Side-chain swaps in a minibinder against a Thermoprotei PNKP phosphatase domain protein

The target is the polynucleotide kinase PNKP phosphatase domain-containing protein from Thermoprotei.

Target sequence: MSSSERLWERRVCIFDIDGVLLDVSKRYDIAYKTDPRKGRLFWQTFFSEDLLKYDVPLEIGIQNIFRCVNEKKRVIIISGRPKRLRKATEEQLREIGVLKEVHYQLLFLREDDDYRKSYIYKLEVLKRLAREYVIEEVHDDDENFLREIERLFPDVKLYLYDNGRTKEFRRQRLF

Starting binder: MTLAEAFKENLGLTRFKKNPRLFLFLVKQYAKDFSDEEELELFKRLVKKYMKENGIDEEVDFD

The predicted pose of the binder on its target:
Amino acid sequence: MSSSERLWERRVCIFDIDGVLLDVSKRYDIAYKTDPRKGRLFWQTFFSEDLLKYDVPLEIGIQNIFRCVNEKKRVIIISGRPKRLRKATEEQLREIGVLKEVHYQLLFLREDDDYRKSYIYKLEVLKRLAREYVIEEVHDDDENFLREIERLFPDVKLYLYDNGRTKEFRRQRLF
Amino acid sequence: MTLAEAFKENLGLTRFKKNPRLFLFLVKQYAKDFSDEEELELFKRLVKKYMKENGIDEEVDFD
Repeated sequence: MSSSERLWERRVCIFDIDGVLLDVSKRYDIAYKTDPRKGRLFWQTFFSEDLLKYDVPLEIGIQNIFRCVNEKKRVIIISGRPKRLRKATEEQLREIGVLKEVHYQLLFLREDDDYRKSYIYKLEVLKRLAREYVIEEVHDDDENFLREIERLFPDVKLYLYDNGRTKEFRRQRLF
Repeated sequence: MTLAEAFKENLGLTRFKKNPRLFLFLVKQYAKDFSDEEELELFKRLVKKYMKENGIDEEVDFD
């Protein structure tokens, strides 16, 4: 009678961090002043562990994590942050009430030497997850990422984040 | 680790001190997860202590 299979373990909501759970605008501004061309020095500064302290919680993204958990869906976080920030990132999430093994099960960060556009990395991870999970929702502030998901996974609900607010993302009707 | 213990560790973090709205939201969410009345009462005491220590003058609805 008892099955060890858990239905919610297969249904997944995907969340970004920067721009979804955390307002990173101050960190961005500091990096921009350091390197306005947004080259290597910009990104080294932007992903400096010391600057993470300037990030501010975004309530709507955090509320949506708890909504997904309450709906019995697994939360997986996919971020364009480098792996060297894993410990600091997990602590930062803990500081805003989002706990490892309680609210999210997996945190994907990219290799420190992965210089691809962030959405290319995230799409690679999402495709691998789609082999094992039913992806129901994606929460991200990158419109290019959401547009590619819409093309590849038309049944997934997409939430676009802009300045801490969110709306369901859909291809514009061009009848 | 119990849910009350997890919440207690979060109370030590500086981010809650400057964001009472997020704190109150989290209180409501964590309160829904208790099935043990003794743990819920411990949680309520931790919330009240935090609010007193940080000057948060709000009523908390533990629906």

All structures here are modeled, so every contact and effect on binding is a prediction rather than a measurement.

The first variant combines E9F, L13Q and R21D in the binder, and it scores below the starting design. Originally, E9 and R21 form salt bridges with the target's R94 and E59, while L13 rests against target E95. The variant cannot be placed reliably, so its contacts are unknown. Losing both charge pairs and putting an acid near E59 are plausible costs. The starting design remains the template, meaning the best design so far, on which each new variant is built.

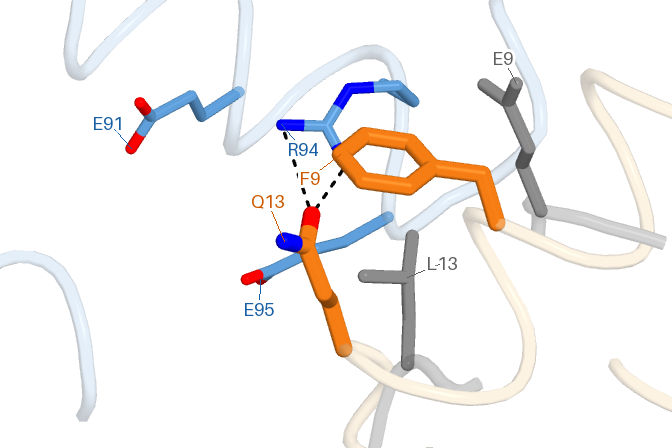
L13Q and E9F near target E91, R94 and E95, with old side chains gray, new ones orange and target residues blue. The close-ups each come from a single predicted structure, whose polar contacts are dashed; the text follows the consensus of the predictions, so the two can differ.

With A6F and Y30H, predicted binding is weaker. Binder A6 only grazes target L99, but Y30 on helix 3 lies against F66, L99 and H103 and hydrogen-bonds to the backbone of G97. No dependable complex emerges. Histidine is shorter and more polar than tyrosine and may fail to do both jobs, though the added bulk at position 6 could also matter.

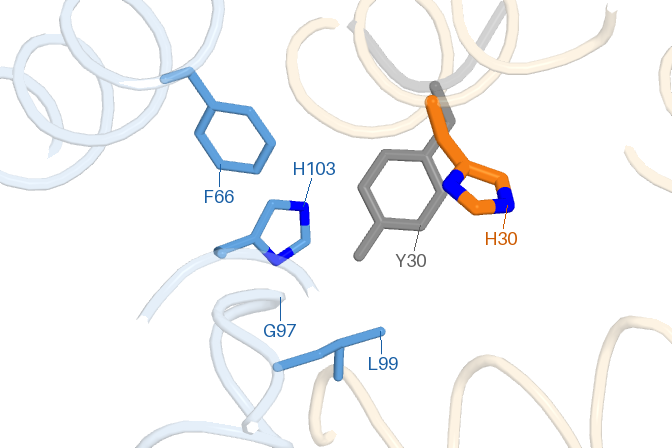
Y30H laid onto the earlier design's pose, with target F66, G97, L99 and H103.

N19V with Q29I also scores below the template. The binder's loop residue N19 sits at the fringe of target P57 and E59, while Q29 leans on F66 and hydrogen-bonds to N70. Isoleucine cannot make that bond, and both new side chains branch close to the backbone, which may suit these sites poorly. With the variant's placement uncertain, the cause stays open.

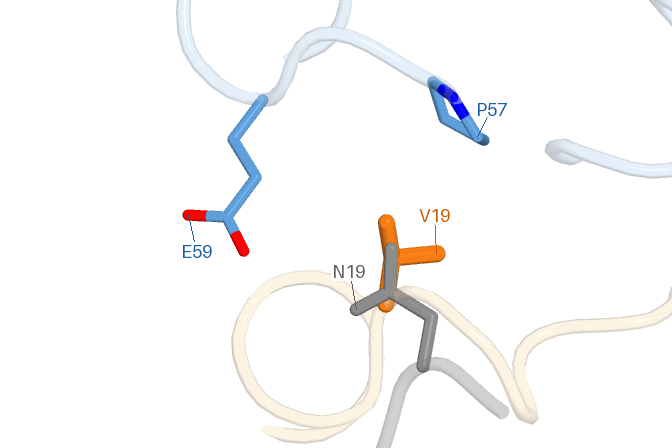
N19V beside target P57 and E59.

Next come E9I, F16A and Y30H, and predicted binding is weaker again. The swaps remove the acid that pairs with target R94, trim a ring in light contact with E95 and G97, and replace the tyrosine that bonds to G97. The model settles on no clear arrangement. Y30H has now appeared in two losing variants, although never alone.

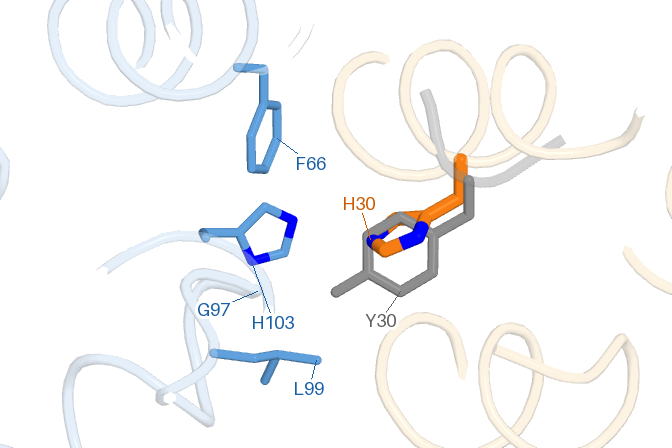
Y30H with target F66, G97, L99 and H103.

L22F, Q29L and S35E together score above the template. On helix 3, F22 keeps the leucine's contacts with target P57 and I62 and also reaches I96. L29 gives up the hydrogen bond to N70 but spreads across I62, Q63 and F66. In the following loop, where serine had no lasting contact, E35 forms a salt bridge with target K72.

The neighbors adjust as well. Binder F25 and L26 both leave F66, the former for E59 and I62 and the latter for I96, and L13 loses its contact with E95. Fuller coverage of a hydrophobic surface plus a new charge pair could explain the gain, but the credit cannot be divided. All three swaps enter the template.

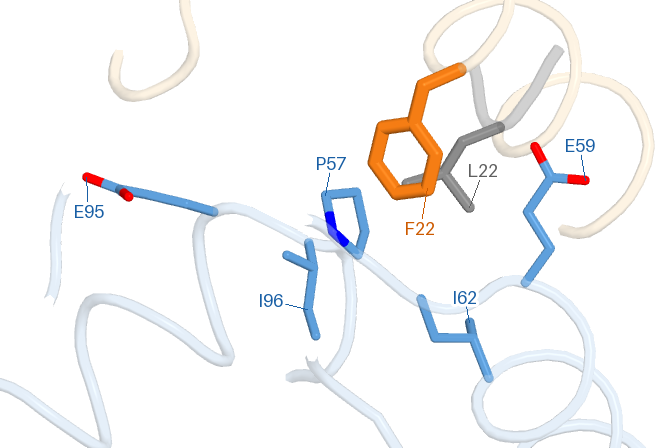
L22F among target P57, E59, I62, E95 and I96.

Pairing A6F with Y30L makes predicted binding much weaker. In the template, A6 brushes target L99 and V102, and Y30 meets F66 and H103 while bonding to the G97 backbone. The variant has no trustworthy placement. Leucine is hydrophobic but offers neither ring nor hydroxyl, which suggests that greasiness is not enough here. A6F again clouds the comparison.

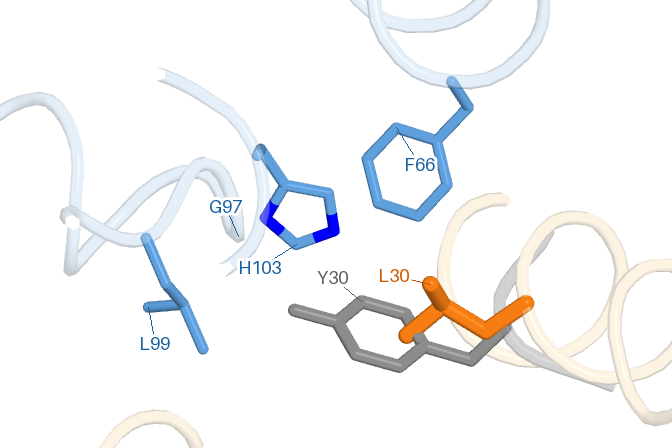
Y30L laid onto the earlier design's pose, with target F66, G97, L99 and H103.

A6G alone scores about level with the template. Glycine stays marginally in touch with target L99 but no longer with V102. Elsewhere, binder D33 gains a hydrogen bond to N70 and L29 slips off I62. The alanine's methyl group seems to contribute little, and the swap is not kept.

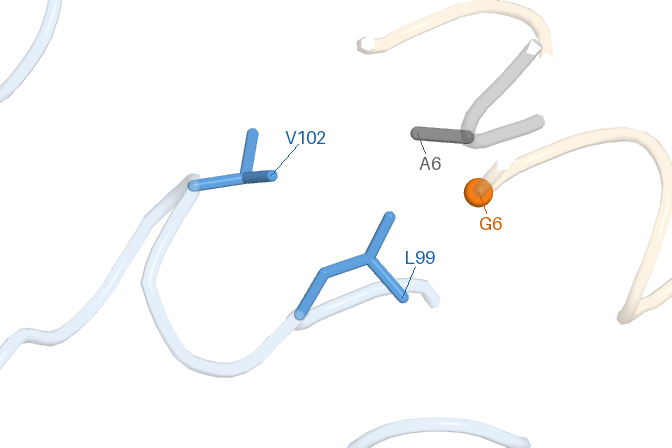
A6G next to target L99 and V102.

The combination of F25H, L26F and D33R scores far below the template. All three are on helix 3, where F25 covers target E59, I62 and Q63, L26 fits against I96 and G97, and D33 skims F66 and N70. Where the variant would sit is unclear. A more polar ring at 25, crowding at 26 and a long charged side chain at 33 are all possible causes.

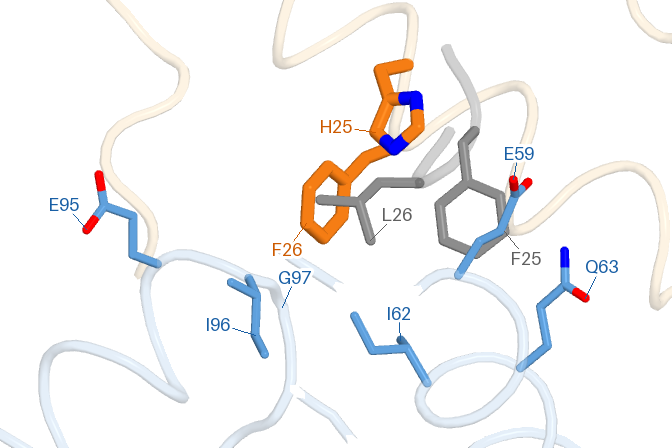
F25H and L26F with target E59, I62, Q63, E95, I96 and G97.

F22M by itself leaves predicted binding much weaker. The template's phenylalanine nestles among target P57, I62 and I96, whereas the methionine variant yields no reliable complex. Since nothing else changes, the loss belongs to this position. Methionine is nonpolar too, so the site probably favors a broad, rigid ring over a slender, flexible chain.

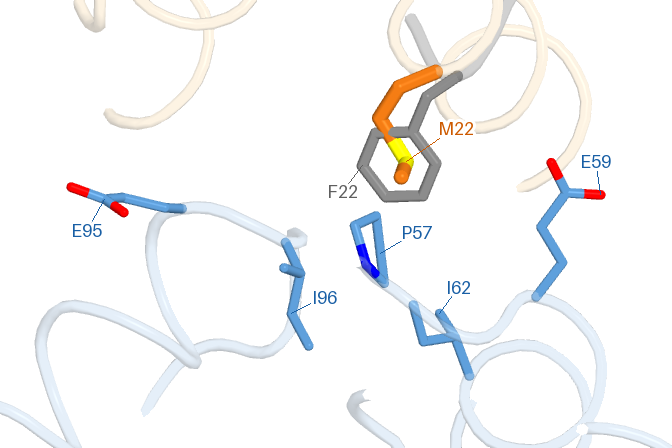
F22M laid onto the earlier design's pose, with target P57, E59, I62, E95 and I96.

With F25Y and E35R, the design scores well below the template and cannot be positioned with any certainty. Tyrosine adds a hydroxyl to the ring lying on target E59, I62 and Q63, where it may lack room or a partner. Arginine replaces the acid paired with target K72, potentially turning attraction into repulsion. Either could account for the drop.

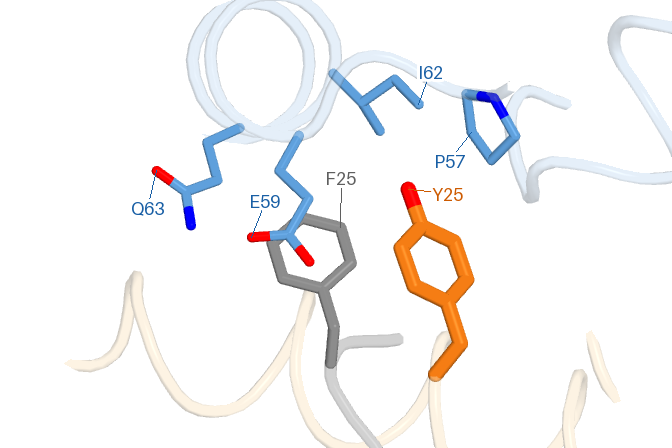
F25Y with target P57, E59, I62 and Q63.

For N10I, L13Y and K48L, predicted binding is much weaker. Binder N10 has glancing contacts with target R94, E95, G97 and L99, L13 lies against R94, and K48 on helix 4 has no persistent target contact. The model finds no convincing fit. Extra bulk at 10 or 13 may crowd this edge of the site, but that is only an inference.

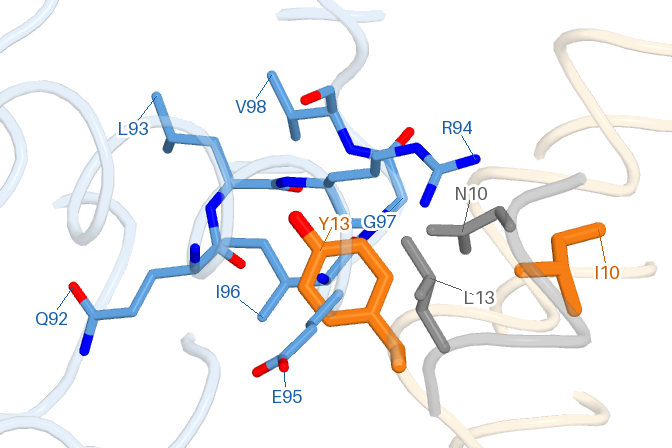
L13Y and N10I laid onto the earlier design's pose, with target Q92, L93, R94, E95, I96, G97 and V98.

The single swap D33L scores above the template. Aspartate only skims target F66 and N70, while leucine sits firmly against both and takes in V69. Replacing a charge with a nonpolar side chain likely extends helix 3's hydrophobic face over the exposed phenylalanine and valine. This gain is clearly due to position 33, and L33 is carried forward.

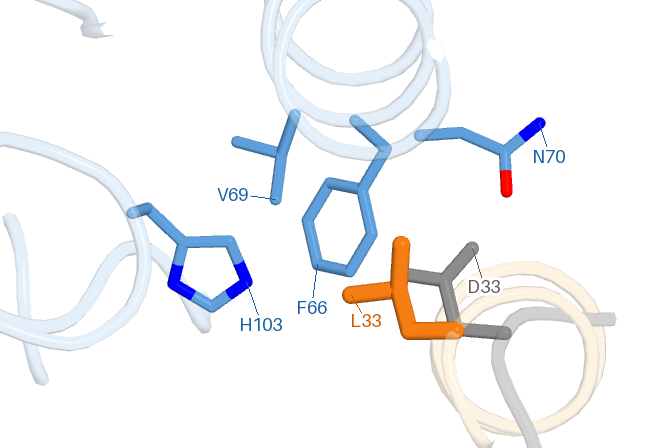
D33L with target F66, V69, N70 and H103.

L13V with K32R leaves predicted binding essentially unchanged. In the current template L13 rests on target E95, and valine rests on R94 instead. Position 32 only brushes N70 with either basic side chain. Both swaps are conservative and appear to trade like for like, so the template stays.

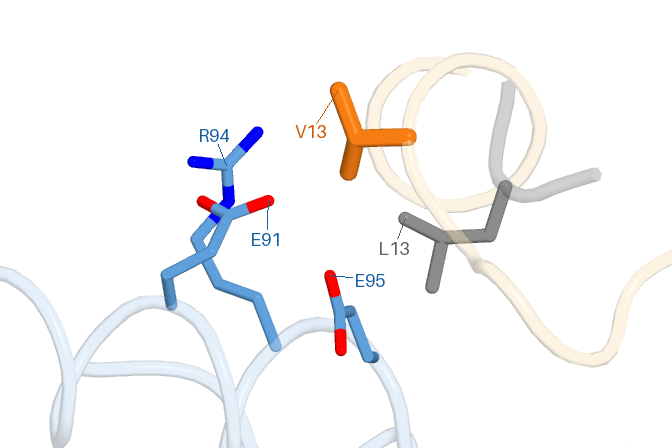
L13V near target E91, R94 and E95.

Predicted binding is stronger with N10V and E39D. On helix 1, asparagine's faint contacts with target R94, G97 and L99 give way to closer valine contacts with G97 and L99, and the salt bridge from binder E9 to R94 reappears. Position 39 on helix 4 has no stable target contact either way. A compact nonpolar group beside L99 is the likelier explanation, although it is not isolated. The similar N10I belonged to a losing variant, so either its extra carbon or its companions mattered. Both swaps join the template.

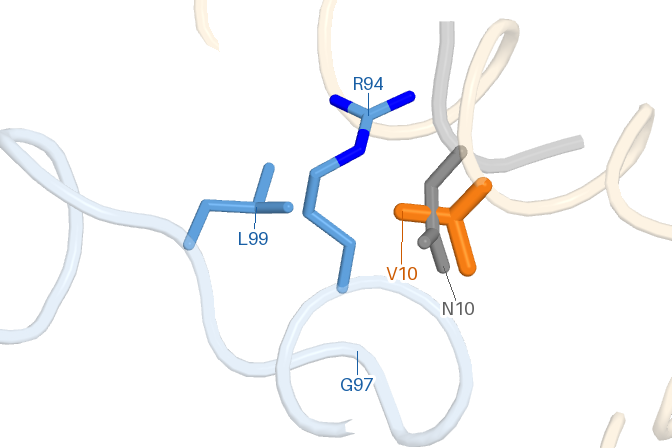
N10V beside target R94, G97 and L99.

K8E scores about the same as the template. Neither lysine nor glutamate at this helix 1 position holds a contact with the target, which may be why a full charge reversal is tolerated. K8 is retained.

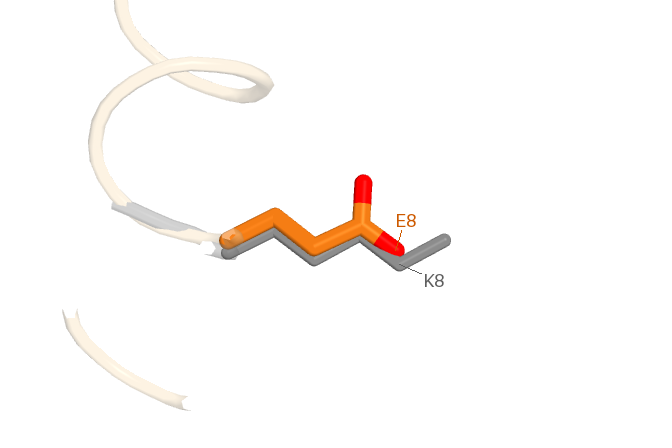
K8E, with no target residue close enough to be drawn.

A6K, F16V and K48L together give stronger predicted binding. Where alanine just grazed target L99, K6 lies against V102, presumably using the hydrocarbon part of its side chain. F16 had been resting on P57 and I96, and valine gives up both, while the adjacent binder R15 settles onto P57. Position 48 still makes no regular target contact.

There are other losses: V10 leaves G97, F22 leaves I62, and R15 drops its salt bridge with E95. The contacts therefore do not readily explain the improvement. All three swaps are carried forward, including K48L, which earlier appeared in a losing variant.

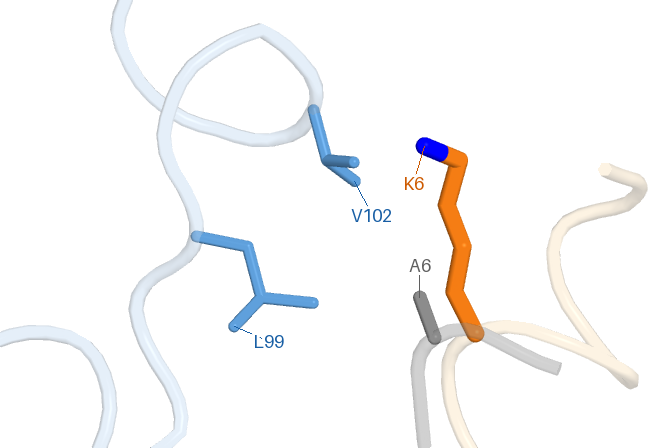
A6K with target L99 and V102.

L3R, L26G and L29F score far below the template. Binder L3 is at the edge of target V102, L26 is close against G97, and L29 covers Q63 and F66. No reliable arrangement is found for the variant. Glycine at 26 probably leaves a gap and loosens helix 3, and phenylalanine may be too bulky at 29, but the effects cannot be separated.

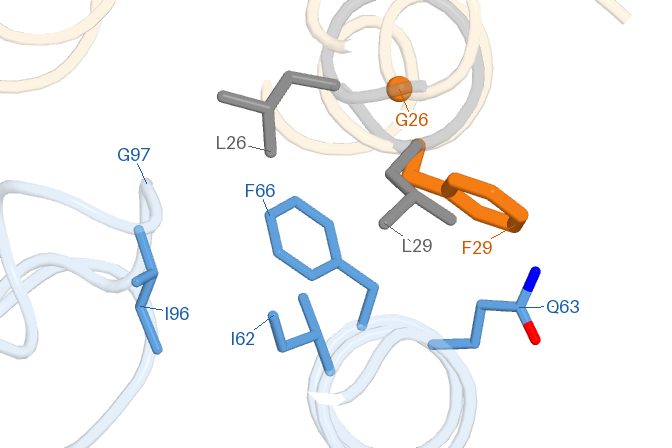
L29F and L26G laid onto the earlier design's pose, with target I62, Q63, F66, I96 and G97.

With A31Q and K49R, predicted binding holds roughly steady. Neither position engages the target before or after. Elsewhere, binder L3 closes on V102, F22 regains I62, and L33 trades N70 for H103. These shifts bring no clear benefit, and the swaps are not kept.

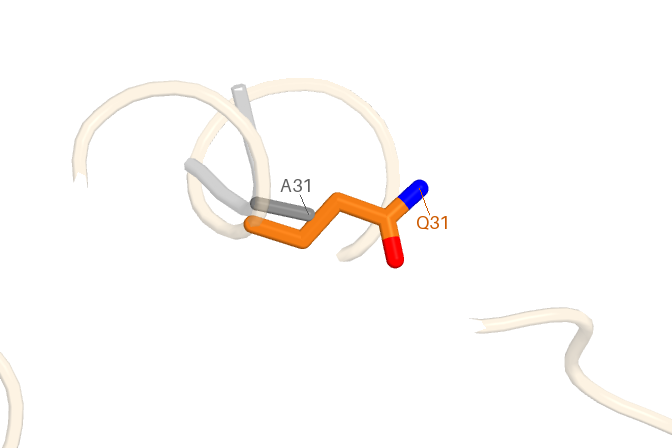
A31Q, with no target residue close enough to be drawn.

The best design overall is the template carrying A6K, N10V, F16V, L22F, Q29L, D33L, S35E, E39D and K48L. It scores far above the starting design, and its interface is modeled with confidence.

Final binder: MTLAEKFKEVLGLTRVKKNPRFFLFLVKLYAKLFEDEEDLELFKRLVLKYMKENGIDEEVDFD

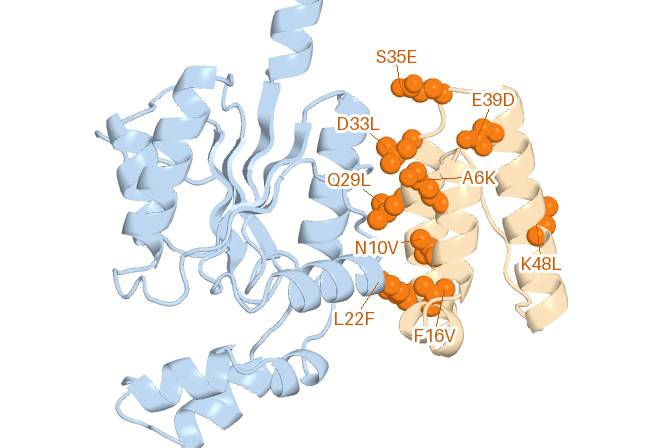
The whole final complex, with the target pale blue, the binder pale orange and side chains that differ from the start as orange spheres.

For this target, the predictions favor a largely hydrophobic face on binder helix 3. The clearest evidence is for phenylalanine at 22, against target P57 and I96, and leucine at 33, against F66, V69 and N70, since each is tested by a single swap. Between them, the favored design has F25 over E59, I62 and Q63, L26 against G97, and L29 on Q63 and F66. Y30 supplies both a ring for F66 and H103 and a hydrogen bond to the G97 backbone.

Around that face, the models favor complementary charges: binder R21 for target E59 and binder E35 for target K72, with R15 bonding to the backbone of D55. Compact V10 meets target L99, the long side chain of K6 reaches V102, and a modest aliphatic residue at 13 suits the R94 and E95 edge.

The predictions argue against methionine at 22 and against returning to aspartate at 33. With less certainty, because the swaps come in groups, they also disfavor replacing Y30, making the ring at 25 more polar, departing from leucine's size at 26 or 29, and reversing the charges at 21 or 35. The swaps tried at 8, 31, 32 and 49, which have little or no target contact, offer no predicted gain.